A nanobody against an esterase from Candidatus Peregrinibacteria

The nanobody covers a patch near the C-terminal end of the target sequence, made up of a strand, the loops that follow it and the start of a helix. The target is an esterase from Candidatus Peregrinibacteria, and the sequence may be one domain of that protein. All structures and binding outcomes described here are computed, and none is measured.

Target sequence: MPTVFVFHGVGGHSKENWFPWLKDALGQEGYDVVVPDFPNPNHPVLSEWSDCFRQYDTLIDEHTVFVGHSLGGAFALRLLERMPRPIHACFLVASVCGVMGNQFDPEMKTFTEHPFDWETIRKKVKHISVVHSDNDPYIKLSQAEALAKNLGTTVTLVRGGGHLSASAGYTEFPLLLEQITATA

Starting nanobody: QVQLQESGGGLEQAGDSLRLSCAASGLISSIKMAGWFRQAPGKEREFVAYIFLSGSITYYTNSVKGRFTISRDNAKNTVYLQMNSLKPEDTAVYYCARTEYYVSGYRPDDYDYWGQGTQVTVSS

Predicted structure:
Amino acid sequence: MPTVFVFHGVGGHSKENWFPWLKDALGQEGYDVVVPDFPNPNHPVLSEWSDCFRQYDTLIDEHTVFVGHSLGGAFALRLLERMPRPIHACFLVASVCGVMGNQFDPEMKTFTEHPFDWETIRKKVKHISVVHSDNDPYIKLSQAEALAKNLGTTVTLVRGGGHLSASAGYTEFPLLLEQITATA
Amino acid sequence: QVQLQESGGGLEQAGDSLRLSCAASGLISSIKMAGWFRQAPGKEREFVAYIFLSGSITYYTNSVKGRFTISRDNAKNTVYLQMNSLKPEDTAVYYCARTEYYVSGYRPDDYDYWGQGTQVTVSS
């Protein structure tokens, strides 16, 4: 049974946005879904999130799927850099992928202060997807396009989706479900 | 541009079935999603159902779940709405819609192209 990990962003938790909906929907498709509550989400630190995630090391294999929202996307990328073997897929949803150029950069610092090793990342995942909206208030579409280029893919563009979060009306996310199940 | 043509509307009795069709023509290669909306007299246009044209995931408003089925035939560039167990409150002009974008899909403003509508009338 494939395991899907869903990673929240800054100030987030396992019950926000579309995460509970996706967990239920994927569960009905035969996936095992884990949505961690990472420590100190208002002041996130990469090493603390990494230490927290080690509890799941025995669940990770070639069938594993990562889904990262916002800062959770940057976390997924940092995990992929250090994976000993490839996982099945990674879905980067409204993902942080570097310094954004806005007031939230200090909260993201430990995740983004070093360049991502794109070559290593591409080798650690069989399917990779970048999902981004045209009006994200924090992360410009051009940054998502650069992320996709570095990963050898293109952006799945959502019109009017904002940050693809509950505040933009995303408490359900059928497009993401469709994309995940299409990689099975 | 994309042009949409609905067909299949008519007068039915409660409990009957009806199938609406929406044929698309024009520059259709970039279309991502298709939906059905309806508008009863004096009301705003409301969401009924949508489908992704590249997949099989569908979404329905609560009042039609289990009674209506949206489907597609990409070879014919046609989207269908099978309407079973019709009720008088289903009486409306039904519009098909399409968009070149992935969207939330339940708002009229999400869609770029619209048909002219087809009347469905359900008598008790």

Residues are numbered sequentially along each chain, without an antibody numbering scheme. In the starting model, the binder's CDR2 meets the target helix at P174, L175, L177 and E178, and the preceding loop at E172. CDR3 lies against strand residues T156 and V158 and surrounds the target's R159. Every substitution is in the binder, and each design is compared with the template, meaning the best design so far.

The first design, Y111T, replaces a CDR3 tyrosine that has no consistent contact with the target. It comes out far behind in the prediction, and the complex cannot be modelled with confidence. Contacts do not explain this, though the ring may support the fold of CDR3.

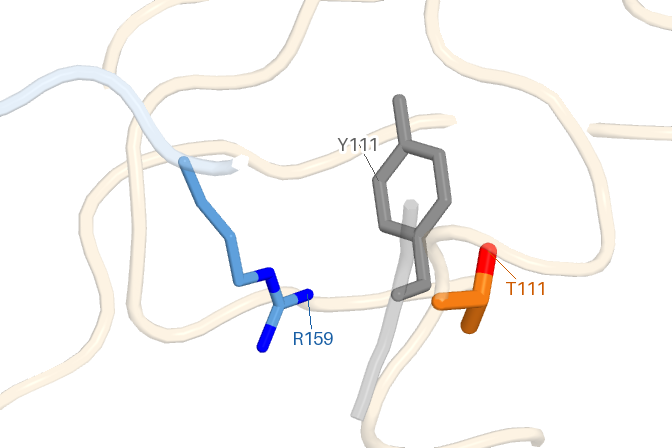
Y111T near target R159, with the old side chain in gray, the new one in orange and target residues in blue. In every panel, a dashed line is a polar contact in that particular model; the text goes by what most predictions agree on, which may be fewer bonds.

D110Y changes the neighbouring aspartate, which has a backbone hydrogen bond with the target's R159. The prediction puts this design far behind too, again without a reliable placement. The small acidic side chain may help shape the loop or complement the arginine's charge.

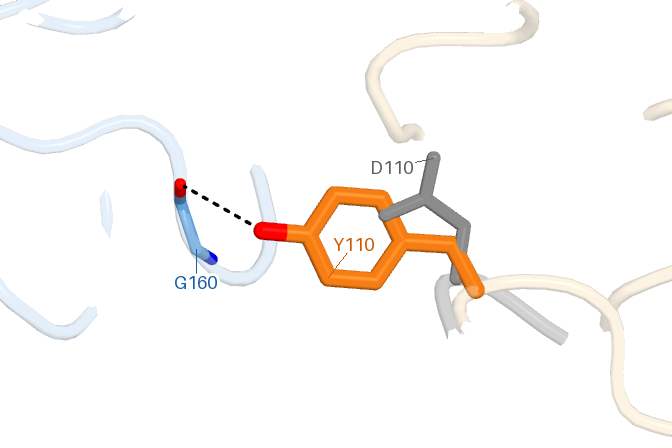
D110Y beside target G160.

S104I alters a CDR3 serine that only grazes the target's Y170. This design comes out far ahead in the prediction and becomes the template. The isoleucine rests against G169 and Y170 and gains a backbone hydrogen bond with Y170. A branched nonpolar side chain probably covers loop surface that serine left open, steadying the backbone as it does so.

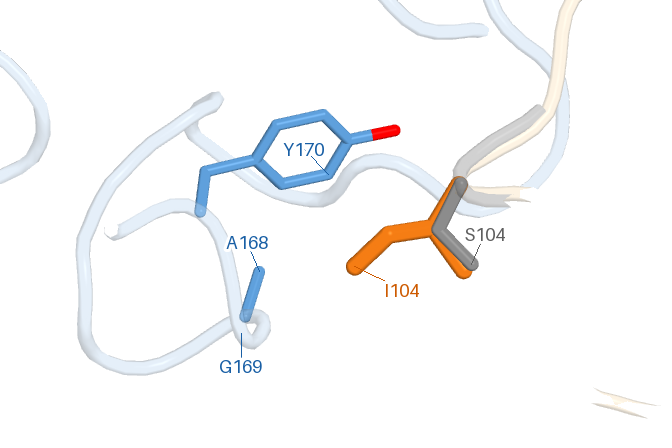
S104I with target A168, G169 and Y170.

G55Q/D112W replaces a CDR2 glycine in light contact with target E178 and a CDR3 aspartate that forms a salt bridge with R159. The pair falls far behind in the prediction. Q55 lies against E178 and binder Y101 gains a hydrogen bond to R159, but W112 hardly reaches the arginine. Binder F52 loses its contact with E178, while I57 loses L177 and a backbone hydrogen bond with E178. Either the missing salt bridge or a disturbed CDR2 could be responsible.

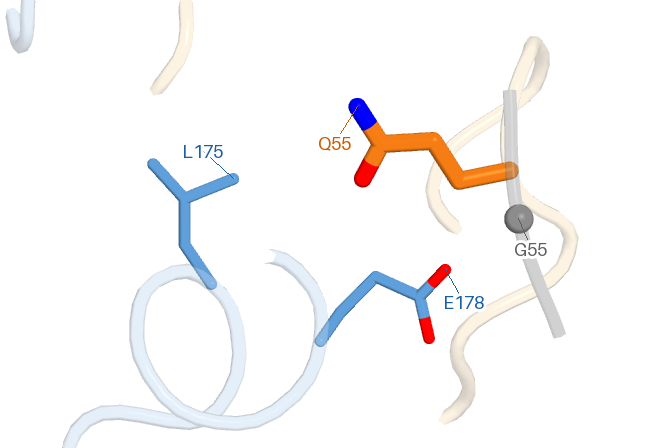
G55Q with target L175 and E178.

I57L changes a CDR2 isoleucine that touches target P174, L177 and E178 and has the backbone hydrogen bond with E178. In the prediction, it comes out behind. Leucine touches the same residues but lacks that bond, so branching next to the backbone may help hold the loop in position.

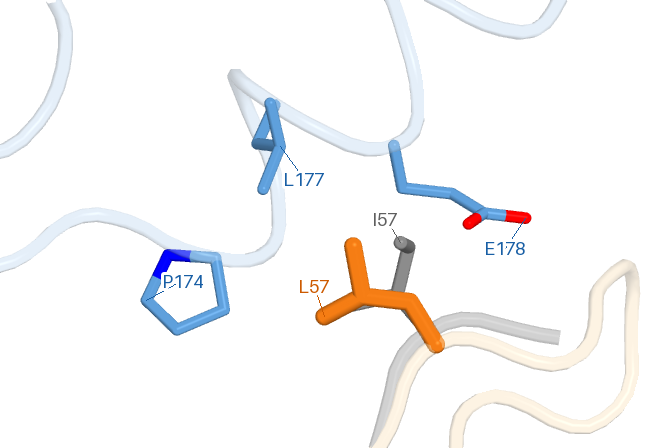
I57L against target P174, L177 and E178.

F52L/I57T changes the same isoleucine along with a phenylalanine that rests on target P174, L175 and E178. The design comes out ahead in the prediction, and both substitutions enter the template. L52 keeps L175 and E178. T57 gives up L177 but retains P174 and the backbone bond, and adds a side-chain hydrogen bond to E178. Binder S54 now bonds to E178 too. Hydroxyl groups suit a carboxylate, and the smaller leucine may let the loop approach it, but neither substitution can be credited alone.

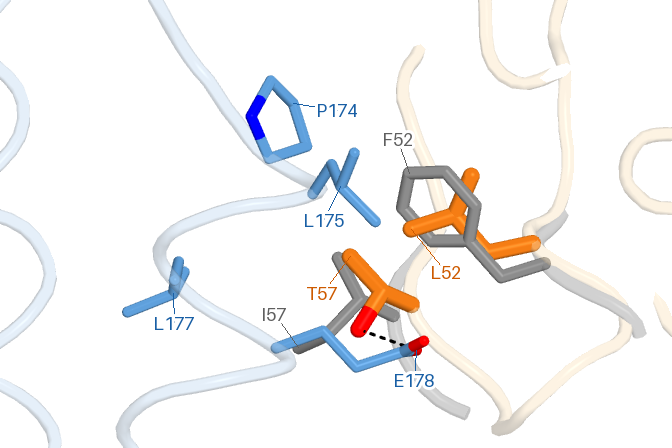
F52L/I57T with target P174, L175, L177 and E178.

L52T puts a threonine in place of the leucine now touching target L175 and E178. The result is far behind in the prediction. T52 hydrogen-bonds to E178, but the L175 contact disappears, as do the backbone bonds from binder S56 and T57 to E178. The new polar contact seems a poor exchange for a nonpolar support that positions the loop.

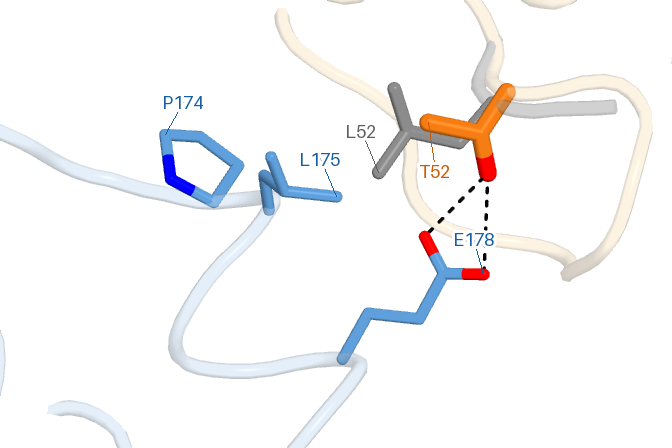
L52T facing target P174, L175 and E178.

Y101R replaces a CDR3 tyrosine that lies against the target's R159. It comes out far behind in the prediction, with no dependable model of the complex. An aromatic ring is a good partner for an arginine, whereas a second positive charge is likely to repel it.

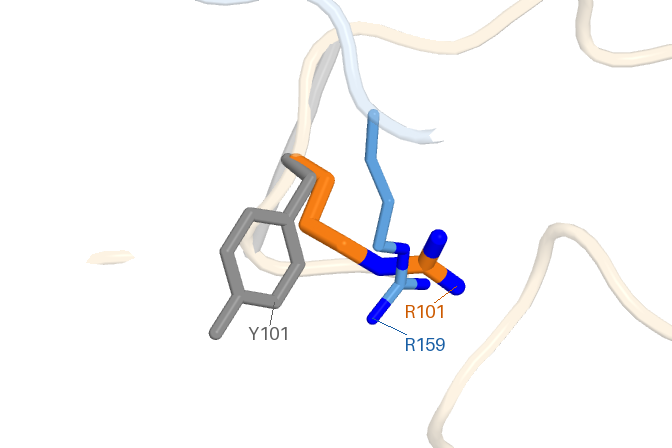
Y101R, overlaid on the template's pose, beside target R159.

T57V/Y102W changes the threonine bonded to target E178 and a CDR3 tyrosine that touches T156, V158 and L175 while pairing backbone to backbone with R159. The prediction places the design behind the template. V57 still touches P174 and E178 but makes no hydrogen bond. W102 keeps the backbone pairing, V158 and L175, and trades T156 for L157. Losing the hydroxyl at 57 is a plausible cause, although the larger ring may contribute.

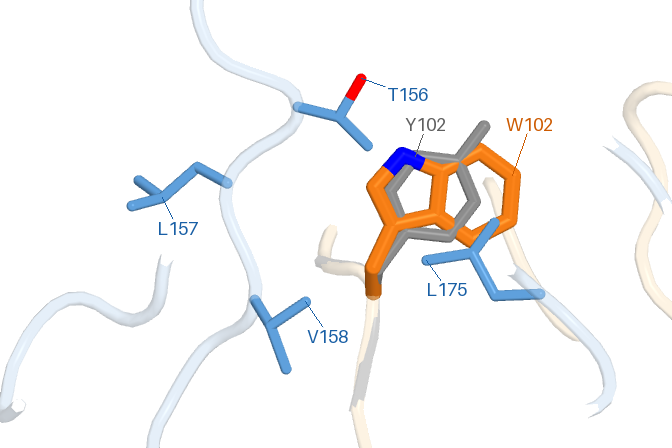
Y102W with target T156, L157, V158 and L175.

L52V shortens the leucine that sits against target L175 and E178. This design lands far behind in the prediction. Valine makes no lasting target contact, and binder S54 and S56 lose their hydrogen bonds with E178. Being nonpolar is apparently insufficient here without the length to reach the helix.

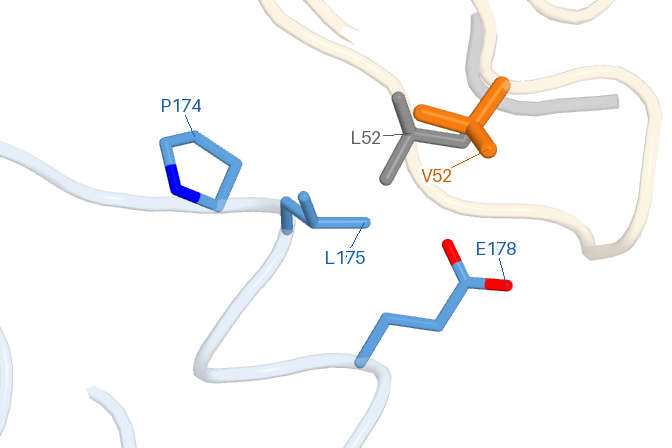
L52V opposite target P174, L175 and E178.

L52Y/Y59H changes that leucine together with a CDR2 tyrosine that hydrogen-bonds to target E172 and rests on E172 and P174. Together they come out far behind in the prediction. Y52 touches P174 and L175 and bonds to the L175 backbone, but H59 only brushes E172. Binder S54 loses its bond to E178, T57 its close fit against E178, and Y102 its contact with V158. Histidine may be too short, or the new tyrosine may shift the loops; the design does not separate these effects.

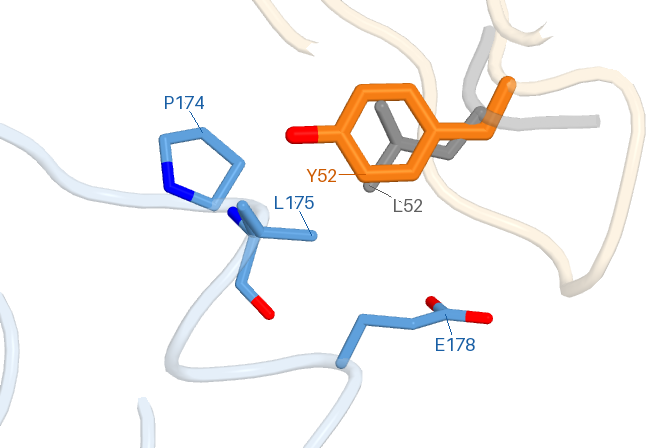
L52Y with target P174, L175 and E178.

I104F replaces the isoleucine that covers target G169 and Y170 and has a backbone bond with Y170. The prediction leaves it far behind. Phenylalanine touches both residues, but the hydrogen bond is gone, as it was with serine. The ring may be too bulky to let the backbone settle close to the target.

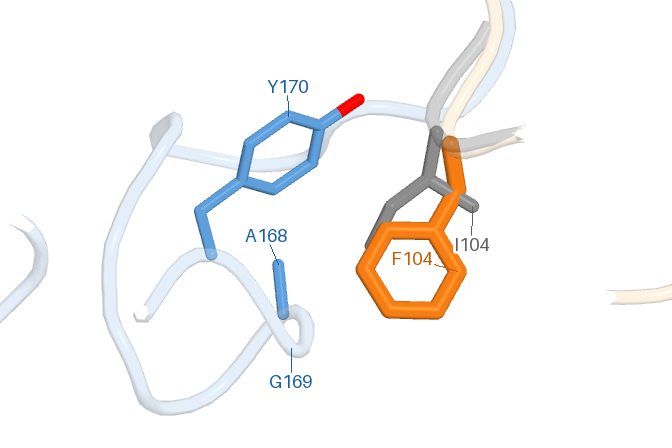
I104F against target A168, G169 and Y170.

S56G removes the side chain of a CDR2 serine whose backbone bonds to target E178. It comes out ahead in the prediction and is carried forward. The backbone bond remains, binder V103 gains contact with R159, and S54 loses its bond to E178. These changes do not clearly explain the gain, but glycine may let the turn fit around the glutamate with less strain.

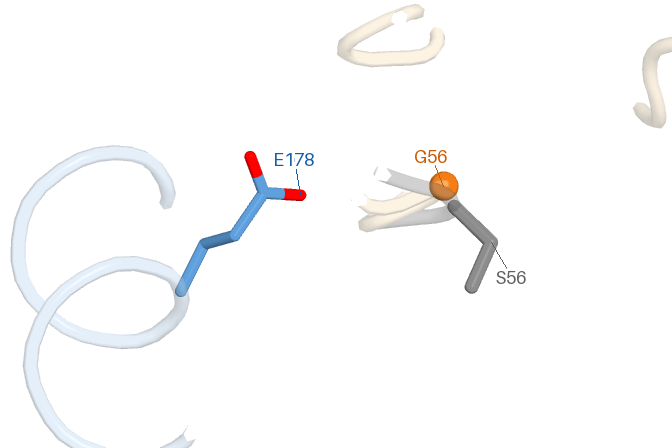
S56G beside target E178.

L52E/T57N replaces the leucine against target L175 and E178 and the threonine that touches P174 and bonds to E178. This pair comes out far behind in the prediction, and its position on the target is uncertain. A negative charge near E178 is a likely problem, though asparagine may also fit poorly.

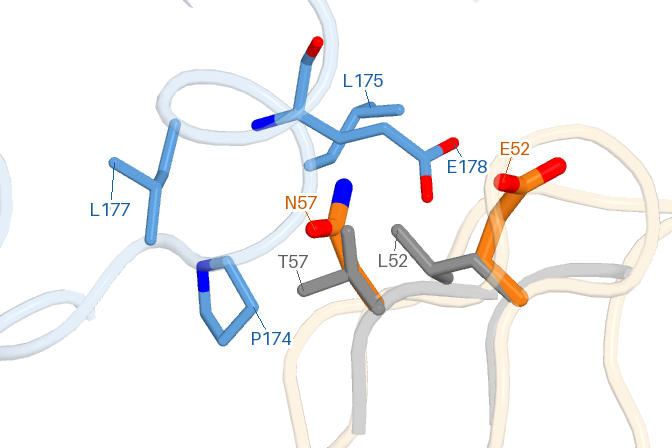
L52E/T57N, overlaid on the template's pose, with target P174, L175, L177 and E178.

D110F returns to the aspartate with a backbone bond to target R159. In the prediction, the design is far behind. F110 keeps that bond and touches G160, and binder Y106 gains a hydrogen bond to the G169 backbone, so the contacts do not account for the loss. As with tyrosine here, the aspartate's charge or its role in shaping CDR3 may be missed.

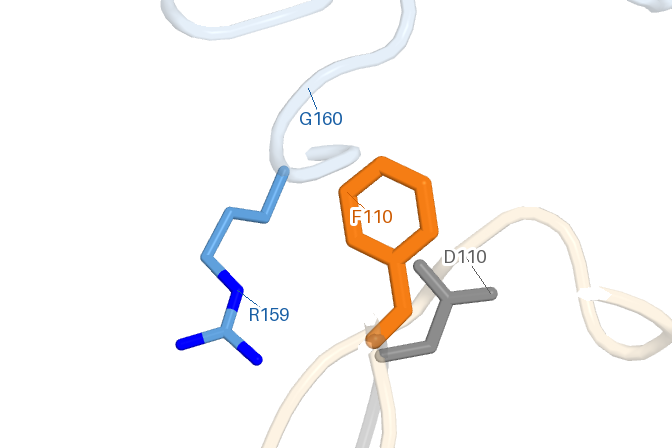
D110F with target R159 and G160.

L52E changes only the leucine touching target L175 and E178. It comes out far behind in the prediction, with no trustworthy placement. The glutamate is thus enough to cause a large setback without T57N, probably because it brings a charge against nonpolar L175 and acidic E178.

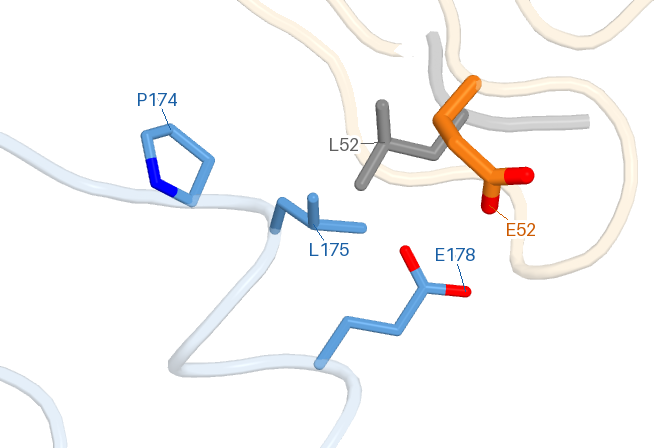
L52E near target P174, L175 and E178.

The best design overall carries F52L/S56G/I57T/S104I. It comes out far ahead of the starting nanobody in the prediction, and its interface is modelled with confidence.

Final nanobody: QVQLQESGGGLEQAGDSLRLSCAASGLISSIKMAGWFRQAPGKEREFVAYILLSGGTTYYTNSVKGRFTISRDNAKNTVYLQMNSLKPEDTAVYYCARTEYYVIGYRPDDYDYWGQGTQVTVSS

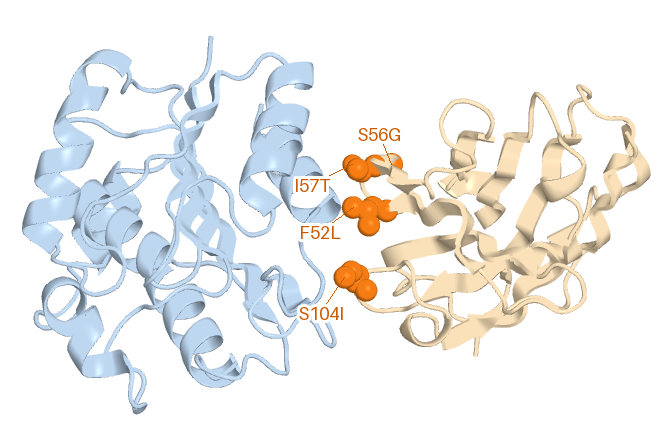
The final complex, with the target in pale blue, the binder in pale orange and the side chains that differ from the start as orange spheres.

The predictions favor a binder that surrounds the target's two charged residues R159 and E178 and covers the nonpolar surface nearby. Around R159, they favor keeping aromatic Y101 and acidic D110, along with the salt bridge from D112, the hydrogen bond from T99 and the backbone pairing of Y102, although those three were not tested individually. Around E178, they favor a compact CDR2 turn that offers backbone hydrogen bonds from G55, G56 and T57, plus the threonine's hydroxyl. Target L175 is best met by a nonpolar side chain with leucine's reach at binder position 52, and G169 and Y170 by isoleucine at 104. The favored design also retains Y59 against target E172 and P174, and Y111 despite its lack of steady target contact.

The predictions argue against short or acidic residues at 52, a positive charge at 101, and aromatic rings at 104 or 110. They also give reason to distrust a new contact that comes at the cost of the backbone hydrogen bonds with E178 or Y170.